Any binder for this site on dihydroorotase from Dielma fastidiosa faces a chemically mixed surface. It is built mostly from loops, which place charges of both signs and backbone groups in need of hydrogen bonds right beside aliphatic and aromatic side chains.

Target sequence: MKRVLIKNGILVDKHNDLHQVKKDILCEDGLITDIQDVINDENAQVIDAEGLYVSAGMIDIHMHNRLREAVMDVDKLGVYRGVTAMIECGSAAVDEADKFAAEAKAAKTKYYALLSGHSEHGFSKDMADMDVEKINPTHYLECFDRYPDIFLGIKVACSNTITNDQGYALVKKAKSIAKERCLPVTVHVGTFPPDPCGLVEFLEAGDVITHTYHGKEVSLFQKDGTPKRSFVRARNRGVLFDVGHGSASFCYPVAARAFHKGFTPDLISTDIRLSNINGPAYSLAIVMSKCMAMGMNLLDVVDCVTYRAAKTYHLDMLGEIKIGKSADFTFFDIKEVNLELEDCYYNLQKVSQCIVPEKVMVSGGGESELYQCTEGYSKA

Starting minibinder, 64 residues: SLEEFQEKVRKTFKELAEKYSIEEVIEMFKAFKRFNHEKGSSQKNLDFLDEFDDDEDLFNFIFQ

A model of the two together, with the target as the first chain:
Amino acid sequence: MKRVLIKNGILVDKHNDLHQVKKDILCEDGLITDIQDVINDENAQVIDAEGLYVSAGMIDIHMHNRLREAVMDVDKLGVYRGVTAMIECGSAAVDEADKFAAEAKAAKTKYYALLSGHSEHGFSKDMADMDVEKINPTHYLECFDRYPDIFLGIKVACSNTITNDQGYALVKKAKSIAKERCLPVTVHVGTFPPDPCGLVEFLEAGDVITHTYHGKEVSLFQKDGTPKRSFVRARNRGVLFDVGHGSASFCYPVAARAFHKGFTPDLISTDIRLSNINGPAYSLAIVMSKCMAMGMNLLDVVDCVTYRAAKTYHLDMLGEIKIGKSADFTFFDIKEVNLELEDCYYNLQKVSQCIVPEKVMVSGGGESELYQCTEGYSKA
Amino acid sequence: SLEEFQEKVRKTFKELAEKYSIEEVIEMFKAFKRFNHEKGSSQKNLDFLDEFDDDEDLFNFIFQ
């Protein structure tokens, strides 16, 4: 489609003052060209969004589709699941850069990666043989220069079973490399050692802590949900805090107490993969719905997966309903439900409202395409 | 000890991975993890089981 008119949608974009307002959107050659209360255009292909919310295309900054080899059609995690852009978060190694770039270019969903900061080799690397001295900065810089539109930073998994007592050294090295290209580092925090309080001191504005609300022994929070001082200082410094739900990194009691103390996430992501695609993560929309059930409003949860996600990873054309930006949209309903959903620790949370993606629009090369959201919990 | 628990897990799931598909082994590990959480295994054992957020890490561990 070259010229598209989206009519009657309830627009959701906190950053651009679209606070659940009904407006029409005109798109041409894959770009947003007009936003008004009413637009009539006889030459446009009309999409009637009556009864639907419309956001900028949702961005999942933390997903995986690799287990020794590609495990599924990656678009089942993207356009068929309400997501228009997604970031493979640390399973792509520098020695696989060409292969990943080909996979990214073939996907219908806009597909990116953070390079693995703890191995230069793919998923065949033995976790017990981690050695920070084998990480060559030149190999990373070459990947960033060769594929600047695909590799958006470095991911480091800082759990002792992965890092073999080298967690601080790995984060320092990853940060040194990424800084050479003004790119962020995303850090998995989990099993002690290392202490996350010390680890965060190596991070700067724009860097990301993921798995913020994990239930492992050494938390980011006091028992009452008060964030430890190191993380208050880090957030004030501009370090960003991501949900990163995963199979083991989202604990309702931890999250609920932290939310009550005002420590809500900067970013929301699934850490979705084969082991949690059928629960407890399911989809980005389900993770967003879990955050709403703990008191975040719709504008904030959408901002975490649109504007903030795009800003964090320098995706300048994405994440906004604004003239001149890419015409990427998620069309979704909010259904009244009576669900009990598990966290990663088998606690149940009541969820009374569920975000249900219906379709997405993805734009590139002067064209726009619609995809029906046939995947995820919304089909249950 | 944690080391004894880790070795038991490695041996058990290595044998299962020789007989069952990747998807089946993942589902078996999820059930094992739930069992250990529900019975109240030691925090060290639970934190170890929860280390495998990335399915790749599980298979790398069992085939070391």
């Amino acid at each position: 489609m070259k010229r598209v008119l989206i009519k009657n949608g309830i627009l959701v974009d906190k950053h651009n003052d679209l606070h659940q307002v009904k407006k029409d959107i005109l798109c041409e050659d894959g770009l947003i060209t007009d936003i008004q209360d009413v637009i009539n255009d006889e030459n446009a292909q009309v999409i009637d969004a009556e009864g639907l919310y419309v956001s900028a295309g949702m961005i999942d900054i933390h997903m995986h589709n690799r287990l020794r080899e590609a495990v599924m059609d990656v678009d089942k995690l993207g356009v068929y699941r309400g997501v228009t852009a997604m970031i493979e978060c640390g399973s792509a190694a520098v020695d696989e850069a060409d292969k990943f770039a080909a996979e990214a270019k073939a996907a219908k969903t806009k597909y990116y990666a953070l390079l693995s900061g703890h191995s230069e080799h793919g998923f065949s690397k033995d976790m017990a043989d981690m050695d920070v001295e084998k990480i060559n900065p030149t190999h990373y810089l070459e990947c960033f220069d060769r594929y600047p539109d695909i590799f958006l930073g470095i991911k480091v998994a800082c759990s002792n079973t992965i890092t073999n007592d080298q967690g601080y050294a790995l984060v320092k090295k990853a940060k040194s490399i990424a800084k050479e290209r003004c790119l962020p580092v995303t850090v998995h925090v989990g099993t002690f050692p290392p202490d996350p309080c010390g680890l965060v001191e190596f991070l700067e504005a724009g860097d990301v802590i993921t798995h913020t609300y994990h239930g492992k022994e050494v938390s980011l929070f006091q028992k009452d949900g008060t964030p430890k001082r190191s993380f208050v200082r880090a957030r004030n410094r501009g370090v960003l805090f991501d949900v990163g739900h995963g199979s083991a990194s989202f604990c309702y009691p931890v999250a609920a107490r932290a939310f009550h103390k005002g420590f809500t996430p900067d970013l929301i992501s699934t850490d979705i993969r084969l082991s949690n695609i059928n629960g407890p993560a399911y989809s980005l929309a389900i993770v967003m719905s879990k955050c709403m059930a703990m008191g975040m409003n719709l504008l904030d949860v959408v901002d975490c997966v649109t504007y903030r996600a795009a800003k964090t990873y320098h995706l300048d054309m994405l994440g906004e309903i604004k003239i001149g930006k890419s015409a990427d949209f998620t069309f979704f309903d909010i259904k009244e439900v009576n669900l009990e959903l598990e966290d990663c620790y088998y606690n149940l949370q009541k969820v009374s409202q569920c975000i249900v993606p219906e379709k997405v629009m993805v734009s590139g090369g002067g064209e726009s395409e619609l995809y029906q959201c046939t995947e995820g919990y919304s089909k249950a | 000890s944690l080391e004894e628990f880790q070795e038991k897990v490695r041996k058990t799931f290595k044998e299962l991975a020789e007989k069952y598909s990747i998807e089946e082994v993942i589902e078996m590990f999820k059930a094992f993890k739930r069992f250990n959480h529900e019975k109240g295994s030691s925090q060290k054992n639970l934190d170890f089981l929860d280390e495998f957020d990335d399915d790749e890490d599980l298979f790398n561990f069992i085939f070391q």

All structures and changes in binding described here are predictions, with no measurement behind them. Each candidate is made from, and compared with, the best design so far, called the parent.

The first candidate, E23W/K30N in helix 2, leaves predicted affinity about where it was. Tryptophan rests against target L274 as glutamate does. Asparagine keeps the lysine's hydrogen bond to the backbone of target S275, though it no longer packs there. The starting design remains the parent.

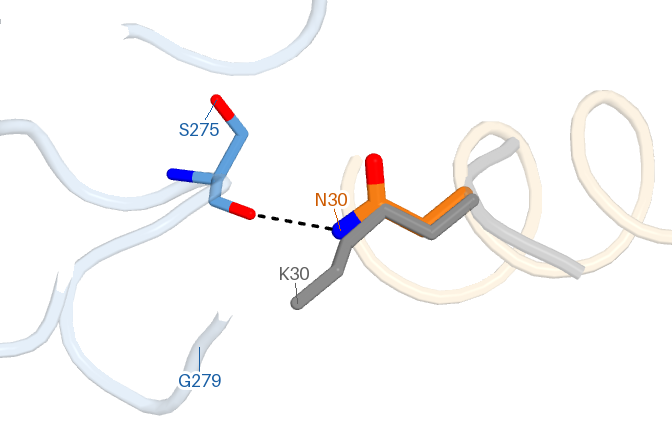
K30N beside target S275 and G279, with the old side chain in gray, the new one in orange and target residues in blue. The close-ups each come from a single predicted structure, whose polar contacts are dashed; the discussion ignores those that don't recur across predictions.

D57M, in helix 4, is predicted to boost binding. Aspartate only grazes target I162, whereas methionine lies against both I162 and F123. A nonpolar side chain probably suits this hydrophobic patch better than a carboxylate, which is costly to strip of water. The substitution is carried forward.

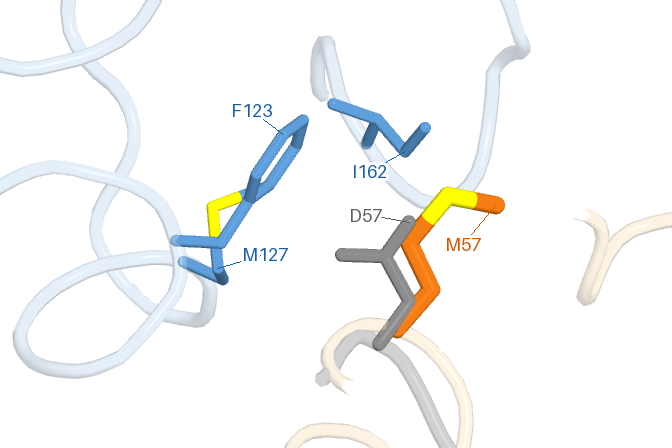
D57M with target F123, M127 and I162.

With D53A, at the end of helix 3, predicted affinity rises sharply. The aspartate forms a salt bridge with target K216 and hydrogen bonds to target A248, S249 and R273, but it also sits near the like charge of target D271. Alanine merely brushes target S247, A248 and S275, while binder K33 moves its hydrogen bonding from target S247 to C344 and Y346. Relief of repulsion and crowding plausibly outweighs the lost polar contacts. This candidate becomes the parent.

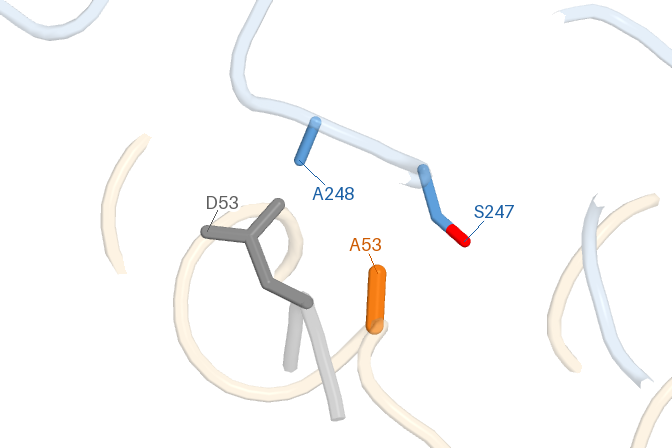
D53A near target S247 and A248, with the old binder laid onto the new pose.

F63D, in helix 4, makes no appreciable difference to predicted binding. A glancing contact with target R68 becomes a salt bridge, and binder F59 also reaches that arginine. The ion pair may only just repay the cost of desolvating its charges. The parent keeps F63.

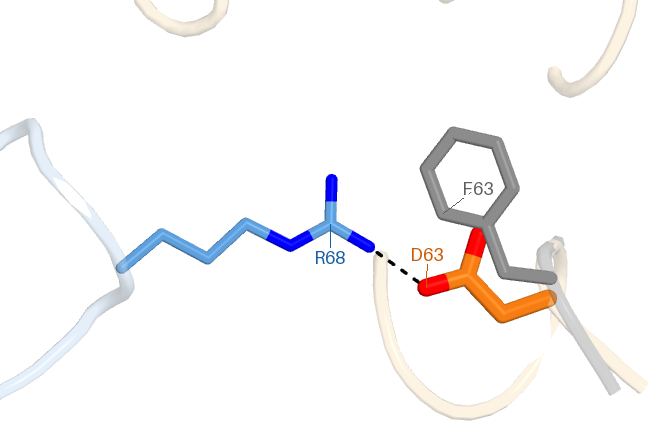
F63D and target R68.

Predicted affinity rises with K33R/F52L, in helices 2 and 3. Arginine retains the lysine's hydrogen bonds to target Y346 and the C344 backbone, adds one to the target S247 backbone and leans on A248. Its broad guanidinium group is well suited to bridging such loops. Leucine gives up the phenylalanine's packing against target M127 and T161, while binder F48 comes to meet T161 and binder D50 engages target Y345. Neither substitution is tested alone, so the gain belongs to the pair, and both are carried forward.

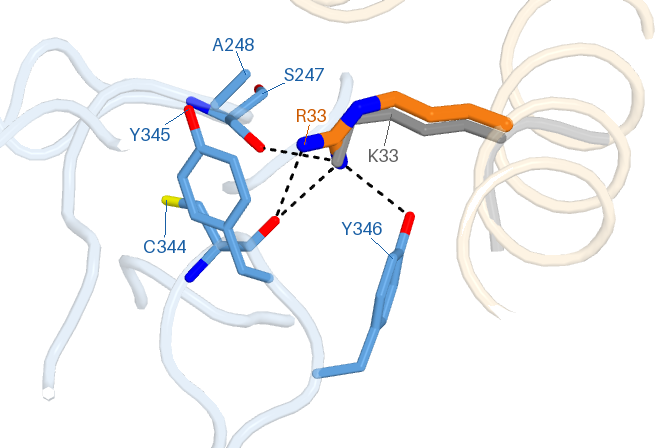
K33R among target S247, A248, C344, Y345 and Y346.

M57V, in helix 4, holds predicted affinity roughly level. Valine covers target F123 and I162 just as methionine does, suggesting that nonpolar character matters more here than length. M57 stays.

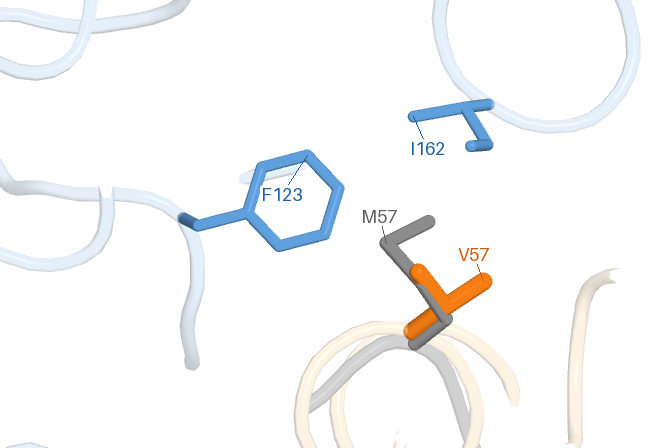
M57V beside target F123 and I162.

E56P, early in helix 4, is predicted to diminish binding. In the parent, glutamate lies against target H64 and F123 and forms a salt bridge with target R273. Proline contacts target H64 and L67 but loses F123 and the ion pair, and the neighbouring binder residues A53 and D54 rearrange their contacts. Both the missing charge and proline's restricted backbone could contribute. E56 is retained.

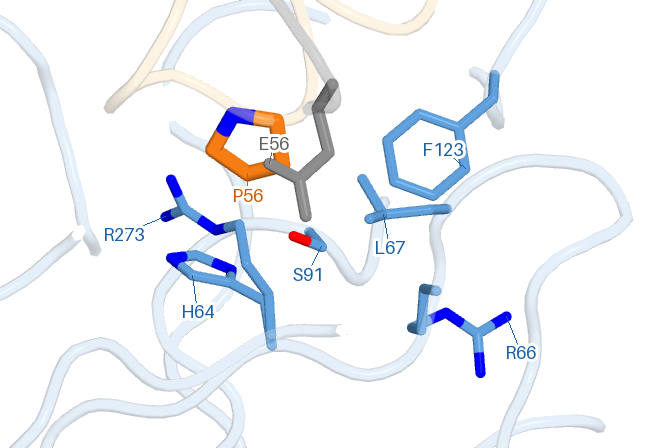
E56P with target H64, L67, F123 and R273 among the surrounding residues.

Combining substitutions in helices 3 and 4, E51D/M57V has little net effect on predicted binding. The shorter acid still hydrogen bonds to target S159 and T191 and now does so to T161, but it loses the glutamate's links to target H188 and K216. Valine keeps target F123 and I162 and adds M127. Since M57V alone is also neutral, either acid appears acceptable at position 51. The parent is unchanged.

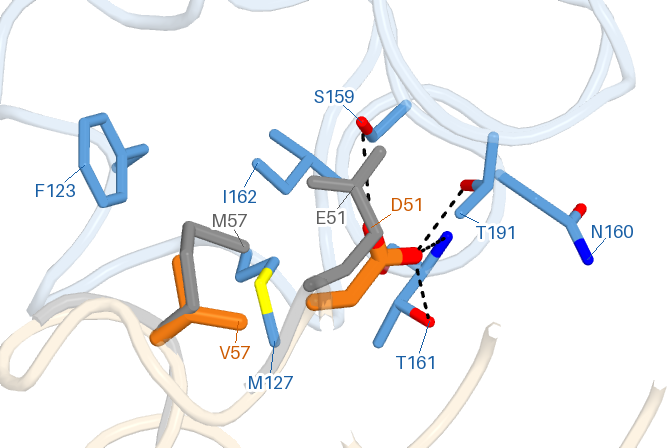
E51D/M57V with target F123, M127, S159, T161, I162 and T191.

With D55S, at the start of helix 4, predicted affinity falls. Aspartate nestles against target L67, R273 and S275, hydrogen bonding to the S275 side chain and the backbone of L274 and S275. Serine leaves this loop and touches target I162 instead. A lone hydroxyl probably cannot replace a carboxylate as an acceptor for these donors, and D55 stays.

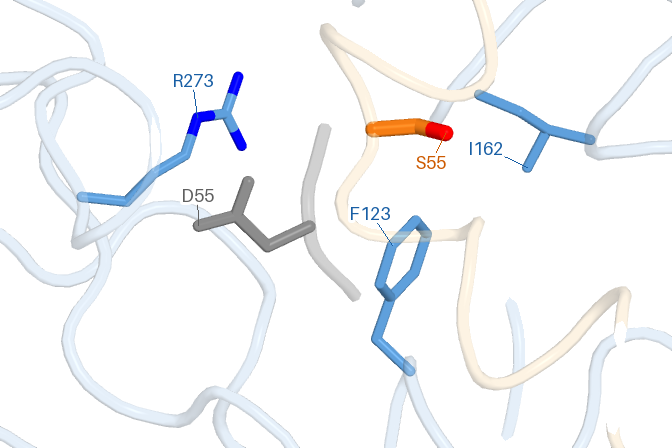
D55S with target F123, I162 and R273, the old binder superimposed on the new pose.

A53Y, at the end of helix 3, is predicted to diminish binding greatly. In the parent, the alanine backbone hydrogen bonds to target S247 and S275. Tyrosine presses against target S247, A248 and S275 without those bonds, and binder R33 loses its own bond to S247. The ring likely obstructs a close backbone approach, which fits alanine outperforming aspartate as well. A53 is kept.

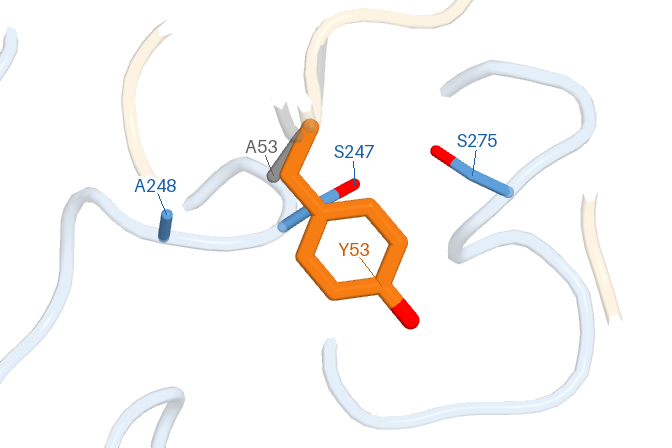
A53Y beside target S247, A248 and S275.

For D55K, in helix 4, predicted affinity falls steeply. The aspartate's hydrogen bonds to target L274 and S275 disappear, and lysine instead lies against target I162 and H188, hydrogen bonding to the histidine. Like serine, it loses the loop contacts, and a positive charge is presumably even less welcome near target R273. The substitution is dropped.

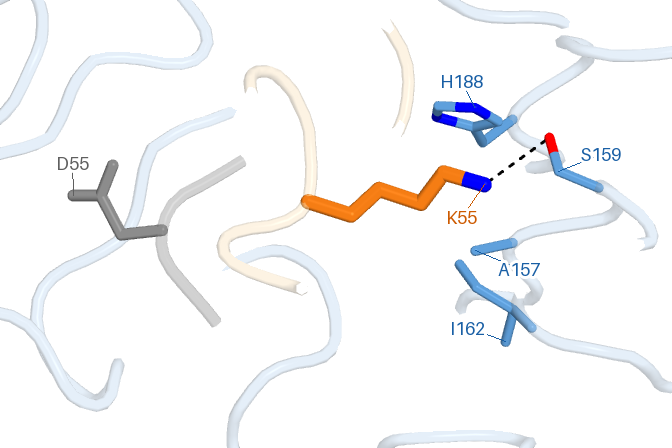
D55K with target A157, S159, I162 and H188, the old binder overlaid on the new pose.

Q43S, in helix 3, is predicted to bind about as well as the parent. Glutamine's packing against target E217 gives way to a serine hydrogen bond with the same residue, apparently an even trade. Q43 remains.

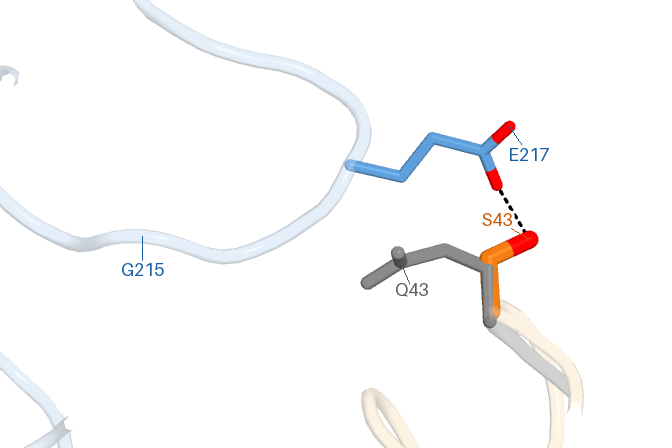
Q43S near target G215 and E217.

The pair E51P/F59I, in helices 3 and 4, brings a large fall in predicted affinity. Proline scarcely reaches target T191, forfeiting the glutamate's hydrogen bonds to target S159, H188 and T191 and its salt bridge with K216. It may also distort the helix. Isoleucine keeps the phenylalanine's contact with target L67 and adds R68. The contacts make proline the likelier cause, but neither substitution is isolated, and neither is kept.

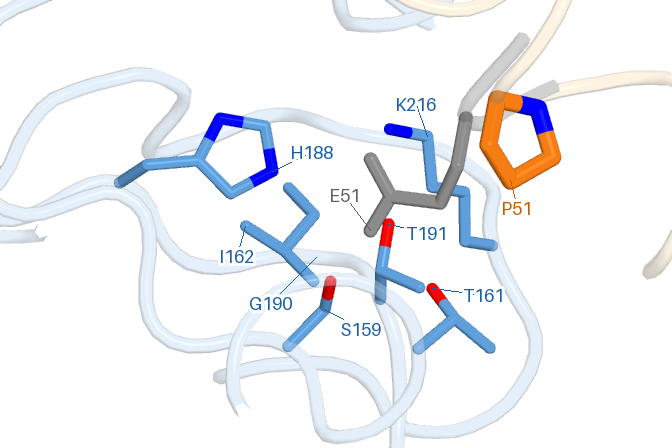
E51P with target S159, T161, H188, T191 and K216 among its neighbours.

Predicted binding hardly moves with Q64H, at the binder's C terminus. Glutamine touches target A128 and hydrogen bonds to its backbone, whereas histidine bonds to the backbone of target S124 and K125 and rests on K125. The two ways of holding this loop seem comparable, and Q64 stays.

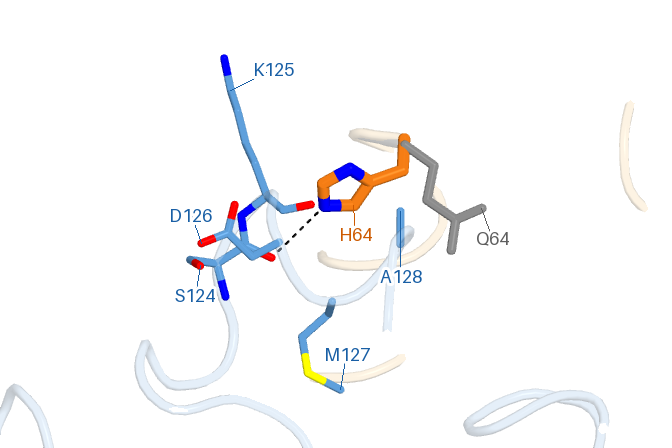
Q64H alongside target S124, K125, D126, M127 and A128.

D55E, in helix 4, leaves predicted affinity essentially unchanged. Glutamate preserves the hydrogen bonds to target L274 and S275 and adds a salt bridge with R273, while binder A53 loses its backbone bond to target S247. Set beside serine and lysine, this points to the carboxylate as the important feature. The parent keeps D55.

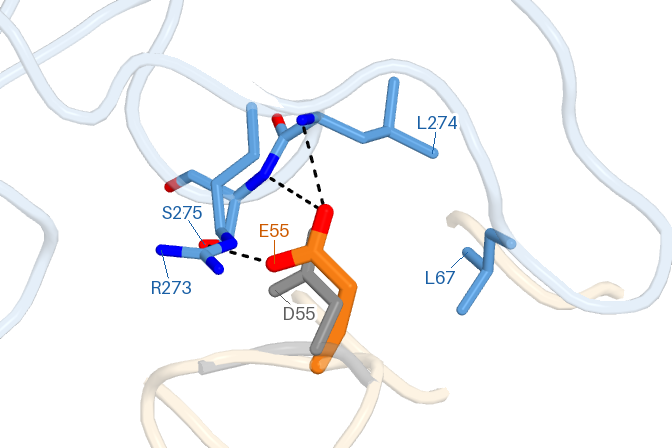
D55E with target L67, R273, L274 and S275.

With Q43Y, in helix 3, predicted binding is much the same. Tyrosine lies against target E217 as glutamine does, while binder F48 and E51 stop packing against target T161. Position 43 appears indifferent to the side chains tried, and the parent stands.

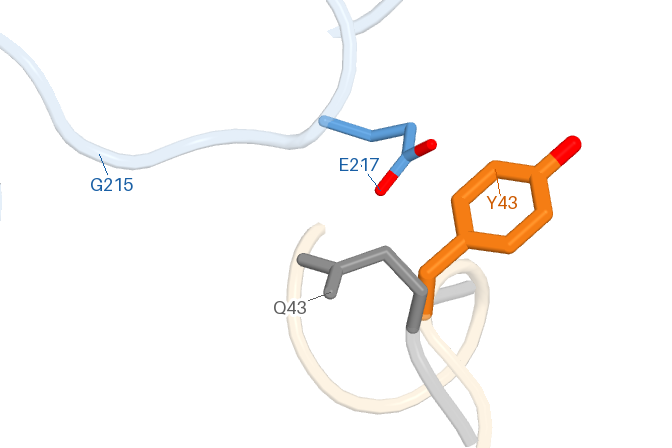
Q43Y near target G215 and E217.

The best design overall is K33R/F52L/D53A/D57M, whose predicted affinity is far above that of the start and whose interface is modelled with confidence.

Final sequence: SLEEFQEKVRKTFKELAEKYSIEEVIEMFKAFRRFNHEKGSSQKNLDFLDELADDEMLFNFIFQ

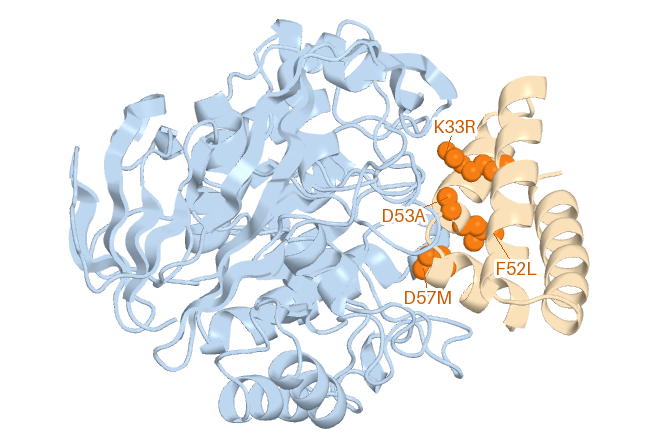
The whole final complex, with the target in pale blue, the binder in pale orange and the side chains that differ from the start as orange spheres.

The predictions favor an interface centred on the junction of binder helices 3 and 4. Position 53 does best with a small side chain, alanine, which appears to let the backbone approach target S247 and S275. Acids are favored around it: aspartate or glutamate at 55 for the target loop from R273 to S275, glutamate at 56 for target R273, and probably either acid at 51 for target S159 and T191. Position 57 prefers a nonpolar residue, methionine or valine, against target F123 and I162. Arginine at 33, which spans target S247, C344 and Y346, is favored in combination with leucine at 52.

Binder positions 23, 30, 43, 63 and 64 tolerate the substitutions tried without predicted gain. The predictions argue against aspartate or a bulky ring at 53, serine or especially lysine at 55, aspartate at 57, proline at 56, and proline at 51 paired with isoleucine at 59.